Side-chain swaps in an antibody Fv modelled against the heme-degrading monooxygenase HmoA

Target, HmoA from Streptosporangiales (possibly a single domain of the protein): MSVRMMLFSFVDPEREQEFEAAFSKVRERVATMPGHIRDELLRLEGVSGSYVLISEWEKREQFTEWLESPAHDSMTAEMRPYFVRPSEMRFYSLRVPSSRG

Starting Fv: VH: DVQLQESGPSLVKPSQTLSLTCSVTGDPDSIKALSWIRKFPGNRLEYMGYVDLYDRTFYNPSLKSRISITRDTSKNQYYLDLNSVTTEDTATYYCANDWLDYWGQGTLVTVSA VL: DIVLTQSPATLSVTPGNSVSLSCRASQSVVKMLHWYQQKSHESPRLLIKYTSTLESGIPSRFRGRGRGTRFRLSINSVETEDFGMYFCQQSIRLLQTFGGGTKLEIK

Co-folded model of the target and the binder:
Amino acid sequence: MSVRMMLFSFVDPEREQEFEAAFSKVRERVATMPGHIRDELLRLEGVSGSYVLISEWEKREQFTEWLESPAHDSMTAEMRPYFVRPSEMRFYSLRVPSSRG
Amino acid sequence: DVQLQESGPSLVKPSQTLSLTCSVTGDPDSIKALSWIRKFPGNRLEYMGYVDLYDRTFYNPSLKSRISITRDTSKNQYYLDLNSVTTEDTATYYCANDWLDYWGQGTLVTVSA
Amino acid sequence: DIVLTQSPATLSVTPGNSVSLSCRASQSVVKMLHWYQQKSHESPRLLIKYTSTLESGIPSRFRGRGRGTRFRLSINSVETEDFGMYFCQQSIRLLQTFGGGTKLEIK
């Protein structure tokens, strides 16, 4: 079953455009990983610097193998300067998929 | 090199507000968010919350109705206010960056009648 | 809340022997598990971040390992300066939590 990883991130509000550009580059690299499906970056409406990154994977184990690998650190390095504190990570299982095609 | 130093009263009476200051010296710009942590008698550590340079906050839900964390950028100071204290709030209080790799020396606050 | 359970509560050891301390999480913290040492009258000192990465200036006799919900801190050939409290801490959630600690004391 596919899983969603949600990363609640706290970014310097003055560097949002730089962070979003960095995310786009990192997303292209992560897209090559086994089991990766898609990434989306959302900003909390009305609150600068508050983001959620939604990453979809075929299996949680594929995500955790990548997260724990040296490749993760090099692939995501471009995003890290923008965080002002550790992000919160949560995993969600897809229970009710979309019925529309 | 960043240095953190807690200051404030060492004795507070029940029902009063505990107010502490964390002063940041050395490299204050390296602190993007400031956290408060306390250590109870018996060695239990509790994360209390943070404030960042844009006044975004997080508070431990167990303290949410009583806690306020604020800052004064012009003084490189951060503040903890804990309302309506009881003897169960007796602890050593630390400030730290939110990555928790730089800590102040800690200050013991006793809540006693 | 993610509860971290440390065992044993107290560990008595003769200097020169090796020890291992346990930390269990109530749910997976992936690798976001960190270890601190606190000696009497001192602030906590970060030893190991992200399960196994040694902080700068920490002796190589300290080693961390684990994943998910089970983690260990090992100290090879304990020295007299190593006695004190050891705490694990998770950062996978906004509400960061600490284990109850293991006291390492001289036998």

The site spans target strands bearing F10 and E88 to F91, loops around D12 and from F83 to S87, and helical residues L67, E68 and D73. In the starting design, the heavy chain meets the two loops, while the light chain reaches the strands and the helical patch. Numbering is sequential along each chain, without an antibody numbering scheme, and residues with no chain label belong to the target.

Every structure and effect described here is computed, and none has been confirmed by experiment. Each round is made on, and compared with, the best design so far, called the working design.

1. With heavy-chain Y54F/W99S/light-chain I92L, predicted binding weakens sharply. Heavy-chain Y54, in CDR-H2, originally hydrogen-bonds to D12, heavy-chain W99 in CDR-H3 covers R85 and P86, and light-chain I92 in CDR-L3 lies against M89. The swaps remove a hydroxyl and a large ring and reshape an aliphatic side chain. The variant has no reliable placement on the target, and the three effects cannot be separated.

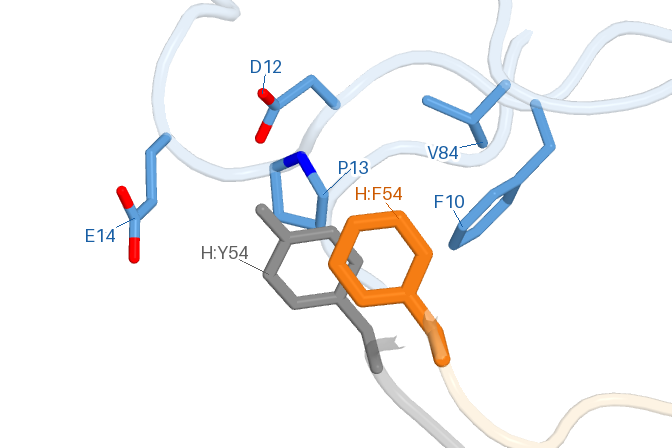
Heavy-chain Y54F near target F10, D12, P13, E14 and V84, with the old side chain gray, the new one orange and target residues blue. Only one of the repeated predictions is pictured each time, with dashes for its possible hydrogen bonds; a bond that most other predictions lack is treated as absent in the text.

2. Predicted binding after light-chain I92W is much weaker. The isoleucine touches M89, and the two residues hydrogen-bond backbone to backbone. Tryptophan could in principle keep that bond, but its bulk may prevent so close an approach to the strand. This remains an inference, since the modelled complex is too uncertain to show new contacts.

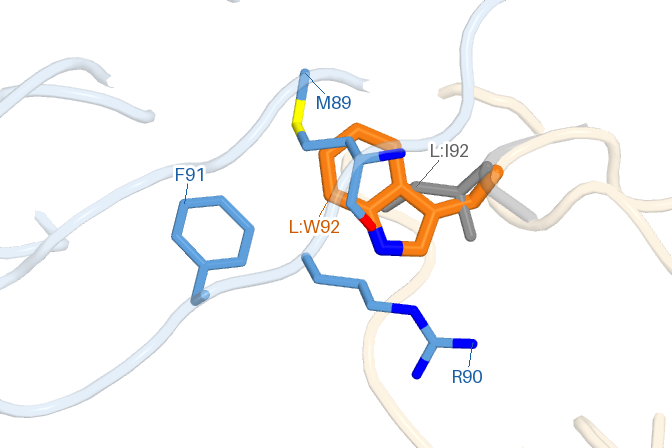
Light-chain I92W, laid onto the earlier design's pose, beside target M89, R90 and F91.

3. Introduced into this binder, heavy-chain K32S/light-chain R93Y/L94V is a major setback for predicted binding. Heavy-chain K32, in CDR-H1, rests on V84, light-chain R93 runs along E88 and R90, and light-chain L94 touches F10 and E88. Tyrosine removes a positive charge close to R90, which might seem helpful, but serine and valine both shorten contacting side chains. No dependable arrangement emerges to tell these effects apart.

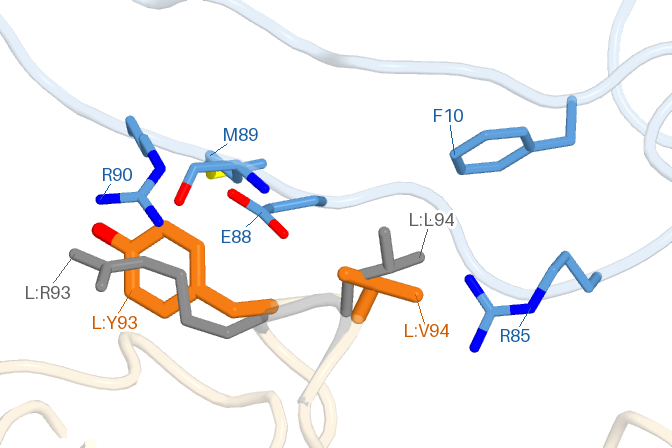
Light-chain R93Y/L94V, laid onto the earlier design's pose, with target F10, R85, E88, M89 and R90.

4. Light-chain I92L/R93Q is expected to weaken binding greatly. Leucine keeps a hydrophobic group for M89, while glutamine gives up the length and charge of the arginine beside E88 and R90. Glutamine is the larger chemical change and so the likelier cause, although neither swap is isolated and the variant's position is unresolved.

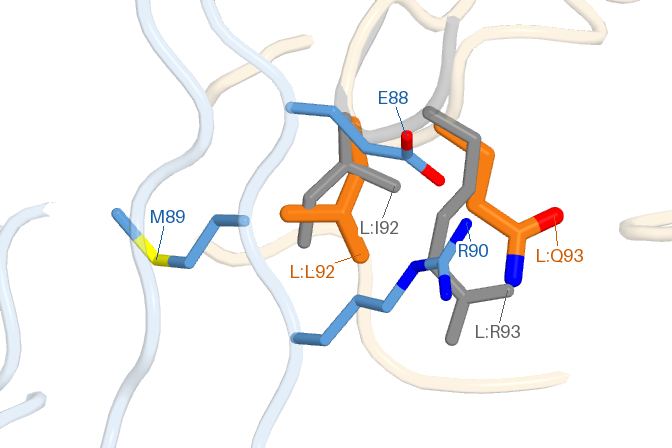
Light-chain I92L/R93Q beside target E88, M89 and R90.

5. The modelled grip of the heavy-chain Y50W/light-chain V30A/I92H variant loosens drastically. Heavy-chain Y50 originally leans on R85, and light-chain V30, in CDR-L1, meets the hydrophobic pair L67 and F91. The swaps enlarge the first side chain, trim the second and put a polar ring beside M89. Any of these could spoil the fit, and the prediction offers no trustworthy complex to decide among them.

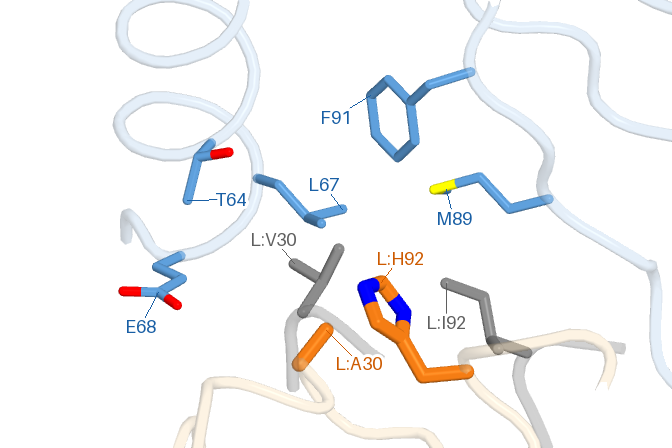
Light-chain V30A/I92H with target T64, L67, E68, M89 and F91.

6. With light-chain K31W/L94I in place, the binder is predicted to fall far short of the working design. Light-chain K31 forms a salt bridge with D73 and a hydrogen bond to the L67 backbone, and tryptophan cannot replace its charged tip. Isoleucine also moves a branch nearer the backbone at light-chain position 94, which hydrogen-bonds to E88. Both costs are plausible, but the variant's contacts cannot be read with confidence.

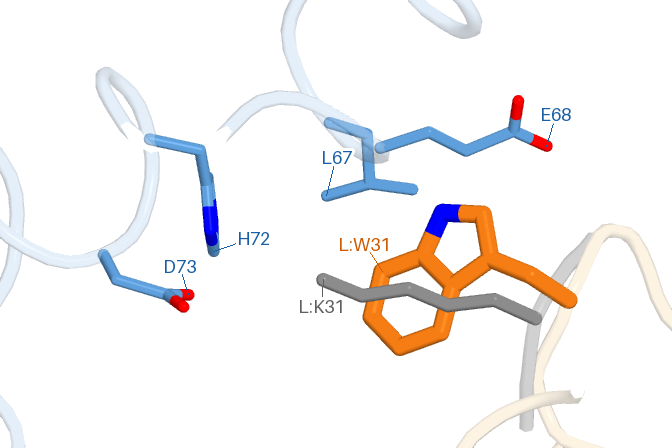
Light-chain K31W with target L67, E68, H72 and D73.

7. With heavy-chain Y54A/light-chain I92T/L94E, predicted binding drops steeply. Alanine removes the ring lying along D12, P13 and E14, and threonine offers M89 less hydrophobic surface. Glutamate puts a negative charge where leucine meets F10 and the acidic E88. That pairing looks unfavorable, though the docking is uncertain and no single swap can be blamed.

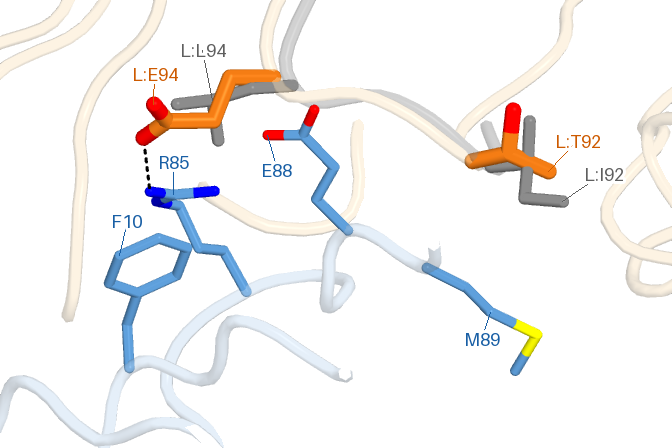
Light-chain I92T/L94E with target F10, R85, E88 and M89.

8. Predicted binding after heavy-chain W99L is far weaker, and the Fv finds no well-defined seat on the target. Tryptophan presents a broad, flat face to R85 and P86, a shape well suited to arginine and proline. Because this swap stands alone, it suggests that a smaller hydrophobic side chain is not enough here.

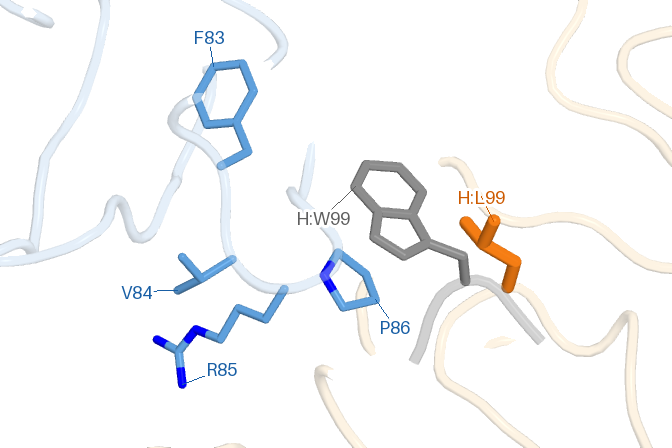
Heavy-chain W99L against target F83, V84, R85 and P86.

9. Introduced alone, heavy-chain Y54K is a severe setback for predicted binding. Lysine might be expected to suit the acidic D12 and E14 that the tyrosine touches, yet no credible complex results. The known contacts do not explain the loss, and nearby opposite charges appear to be a poor guide at this position. The starting sequence is still the working design.

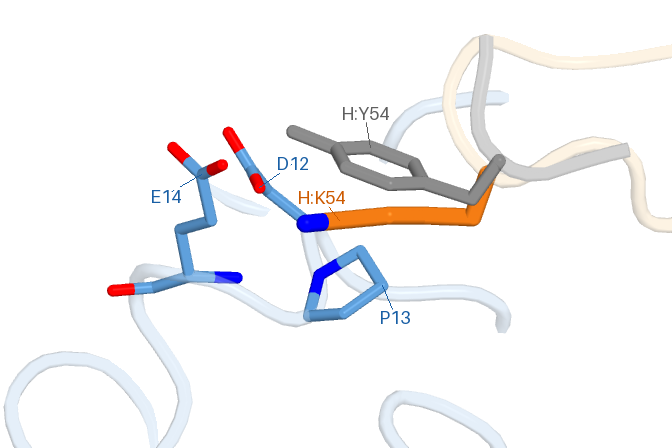
Heavy-chain Y54K, laid onto the earlier design's pose, near target D12, P13 and E14.

10. Light-chain L94F is expected to improve binding greatly. Phenylalanine keeps the leucine's contacts with F10 and E88, including the backbone hydrogen bond, and extends to F8 and S87. Heavy-chain R56 also comes to rest on F10. The ring probably fills the space beside the two target phenylalanines more completely, and this variant becomes the working design.

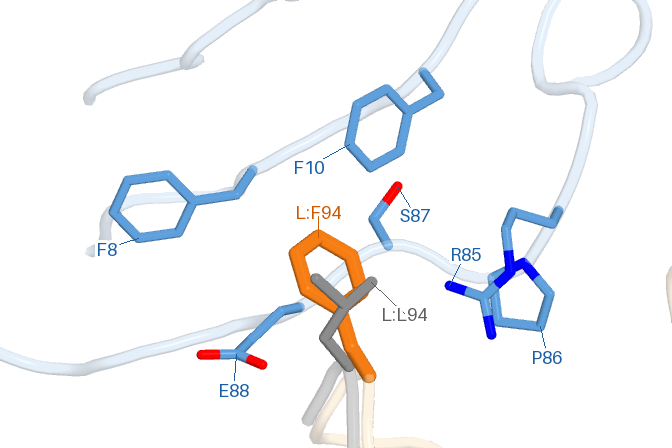
Light-chain L94F among target F8, F10, R85, P86, S87 and E88.

11. The computed grip of the heavy-chain Y50Q/Y54S/light-chain K31L variant loosens severely. The heavy chain loses its rings at R85 and at the D12 loop, while the light chain loses the charge that pairs with D73. Three separate parts of the interface change together, and without a convincing model of the complex their shares are unknown.

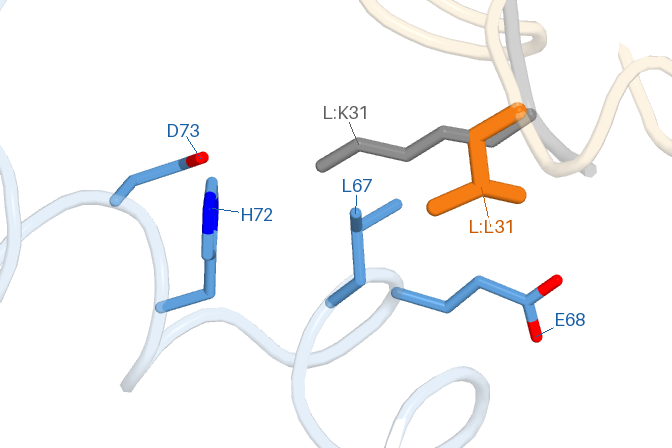
Light-chain K31L, laid onto the earlier design's pose, with target L67, E68, H72 and D73.

12. With heavy-chain L53F/Y54N/light-chain F94L in place, the binder is predicted to outperform the working design. Heavy-chain F53 reaches D12, P13 and V84, where leucine made no lasting contact. Heavy-chain N54 touches only P13, and the restored light-chain L94 keeps F10 and the backbone bond to E88 but gives up F8 and S87. Elsewhere, heavy-chain R56 gains a hydrogen bond to S50, heavy-chain D98 a salt bridge with R85, and heavy-chain W99 a contact with V84. The new ring may outweigh the losses, although no swap is isolated. All three are carried forward.

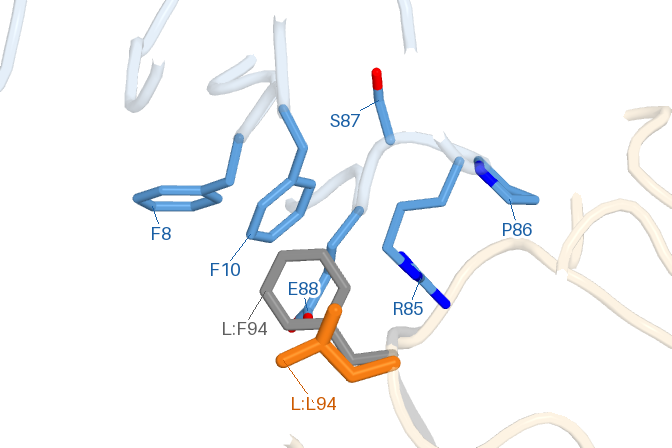
Light-chain F94L with target F8, F10, R85, P86, S87 and E88.

13. With heavy-chain S30K/light-chain M32Q/I92L, predicted binding weakens. Heavy-chain position 30 has no persistent contact before or after, and light-chain L92 preserves both the packing and the backbone bond at M89. Light-chain Q32, however, loses the methionine's contact with M89, and light-chain L94 loses its backbone bond to E88. The polar glutamine is a reasonable suspect, without proof.

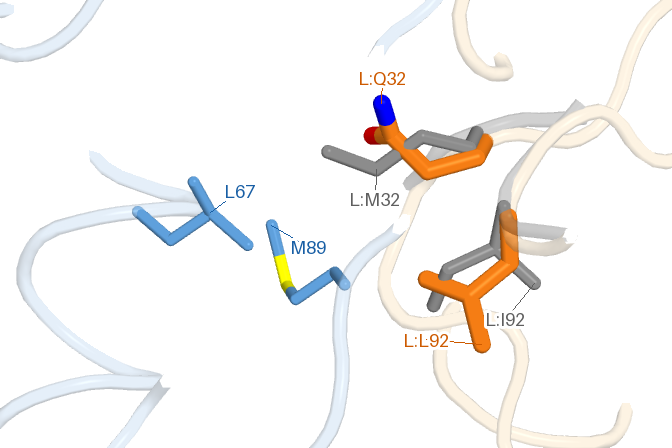
Light-chain M32Q/I92L near target L67 and M89.

14. Predicted binding after heavy-chain Y50L is weaker. Leucine still touches R85, but heavy-chain D98 loses both its packing and its salt bridge there, while heavy-chain D52 pairs with R85 instead. The salt bridge between light-chain K31 and D73 also disappears. The tyrosine ring may therefore help hold R85 in a position that suits the wider interface.

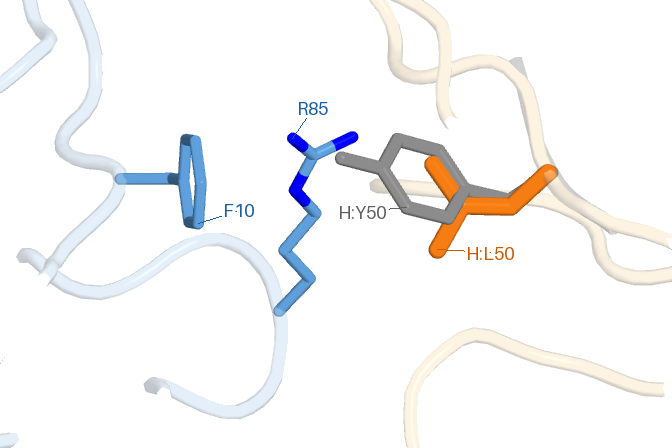
Heavy-chain Y50L with target F10 and R85.

15. Introduced into this binder, light-chain S91D is a roughly neutral change for predicted binding. Serine and aspartate both touch P86, and the added charge finds no partner. This CDR-L3 position seems to accept either small polar residue, and the working design keeps serine.

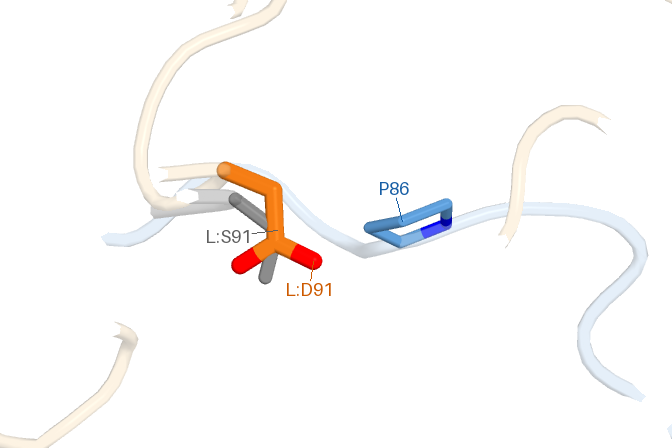
Light-chain S91D beside target P86.

16. Heavy-chain D52I/light-chain I92L is expected to improve binding. Heavy-chain I52 settles against F10, where aspartate had no regular contact, and heavy-chain F53 gains F10 and G49 while leaving D12. Heavy-chain N54 loses P13, and heavy-chain R56 its bond to S50. Light-chain L92 simply reproduces the isoleucine's interactions with M89. Better hydrophobic cover of F10 is thus the likelier explanation, though the swaps are not separated. Both enter the working design.

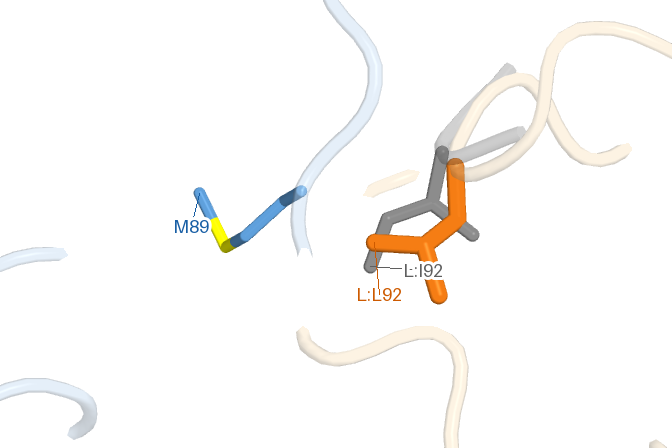
Light-chain I92L beside target M89.

17. The modelled grip of the heavy-chain W99L/L100F/light-chain R93Q variant loosens greatly. Heavy-chain L99 still touches V84, R85 and P86 but loses the tryptophan's contact with F83 and its hydrogen bond to the V84 backbone. Heavy-chain position 100 stays clear of the target, and light-chain Q93 loses the arginine's contacts with E88 and R90. Heavy-chain R56 leaves F10, and light-chain L94 loses its backbone bond to E88. New contacts from heavy-chain A33 to V84 and light-chain K31 to H72 do not compensate. The result agrees with round 8, although the blame here may be shared.

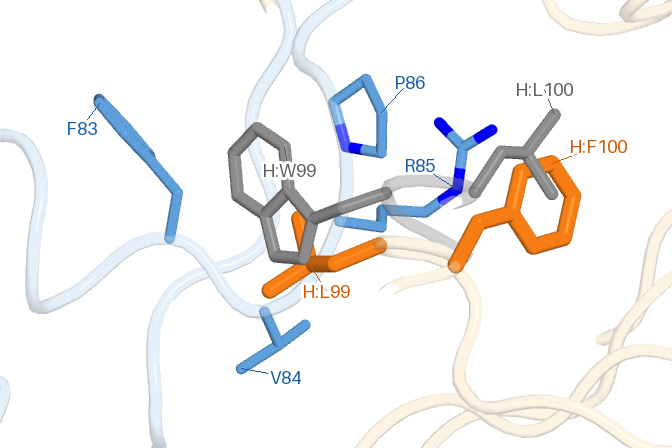
Heavy-chain W99L/L100F with target F83, V84, R85 and P86.

The best design overall comes from round 16 and differs from the start by heavy-chain D52I/L53F/Y54N/light-chain I92L. Its interface is modelled with confidence, and its predicted binding is far stronger than that of the starting design.

Final Fv: VH: DVQLQESGPSLVKPSQTLSLTCSVTGDPDSIKALSWIRKFPGNRLEYMGYVIFNDRTFYNPSLKSRISITRDTSKNQYYLDLNSVTTEDTATYYCANDWLDYWGQGTLVTVSA VL: DIVLTQSPATLSVTPGNSVSLSCRASQSVVKMLHWYQQKSHESPRLLIKYTSTLESGIPSRFRGRGRGTRFRLSINSVETEDFGMYFCQQSLRLLQTFGGGTKLEIK

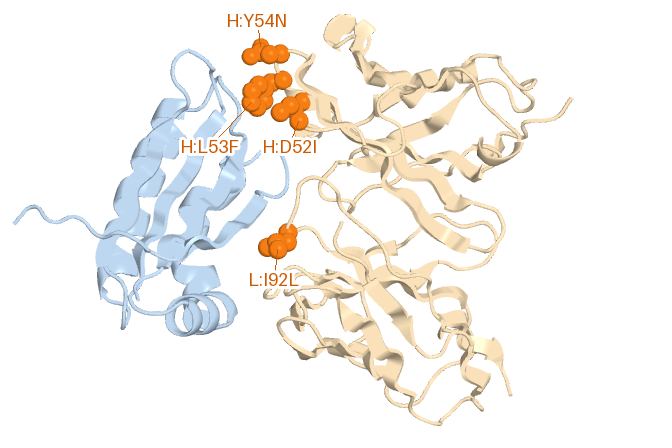
The whole final complex, with the target pale blue, the binder pale orange and the side chains that differ from the start as orange spheres.

The predictions favor hydrophobic cover of F10, supplied by heavy-chain I52 and F53 with help from heavy-chain R56. Heavy-chain N54 alongside them hydrogen-bonds to S48 in the final model, and heavy-chain K32 pairs with D12. The loop from F83 to P86 is best served by aromatic rings and an acid: heavy-chain W99 spans it, heavy-chain Y50 flanks R85, and heavy-chain D98 supplies the salt bridge.

Along the target strand, the predictions favor backbone hydrogen bonds from light-chain positions 92 and 94 to M89 and E88. The first takes leucine or isoleucine. The second takes leucine or phenylalanine, with the ring much better in the only direct comparison. Light-chain R93 remains despite the like charge of R90, since every variant replacing it fares worse, though always with other swaps present. At the helical patch, the favored design sets light-chain V30 and M32 against L67, and the basic light-chain K31 and framework R67 against D73 and E68, respectively.

The clearest swaps to avoid are those predicted to weaken binding on their own: leucine at heavy-chain position 50 or 99, lysine at heavy-chain position 54, and tryptophan at light-chain position 92.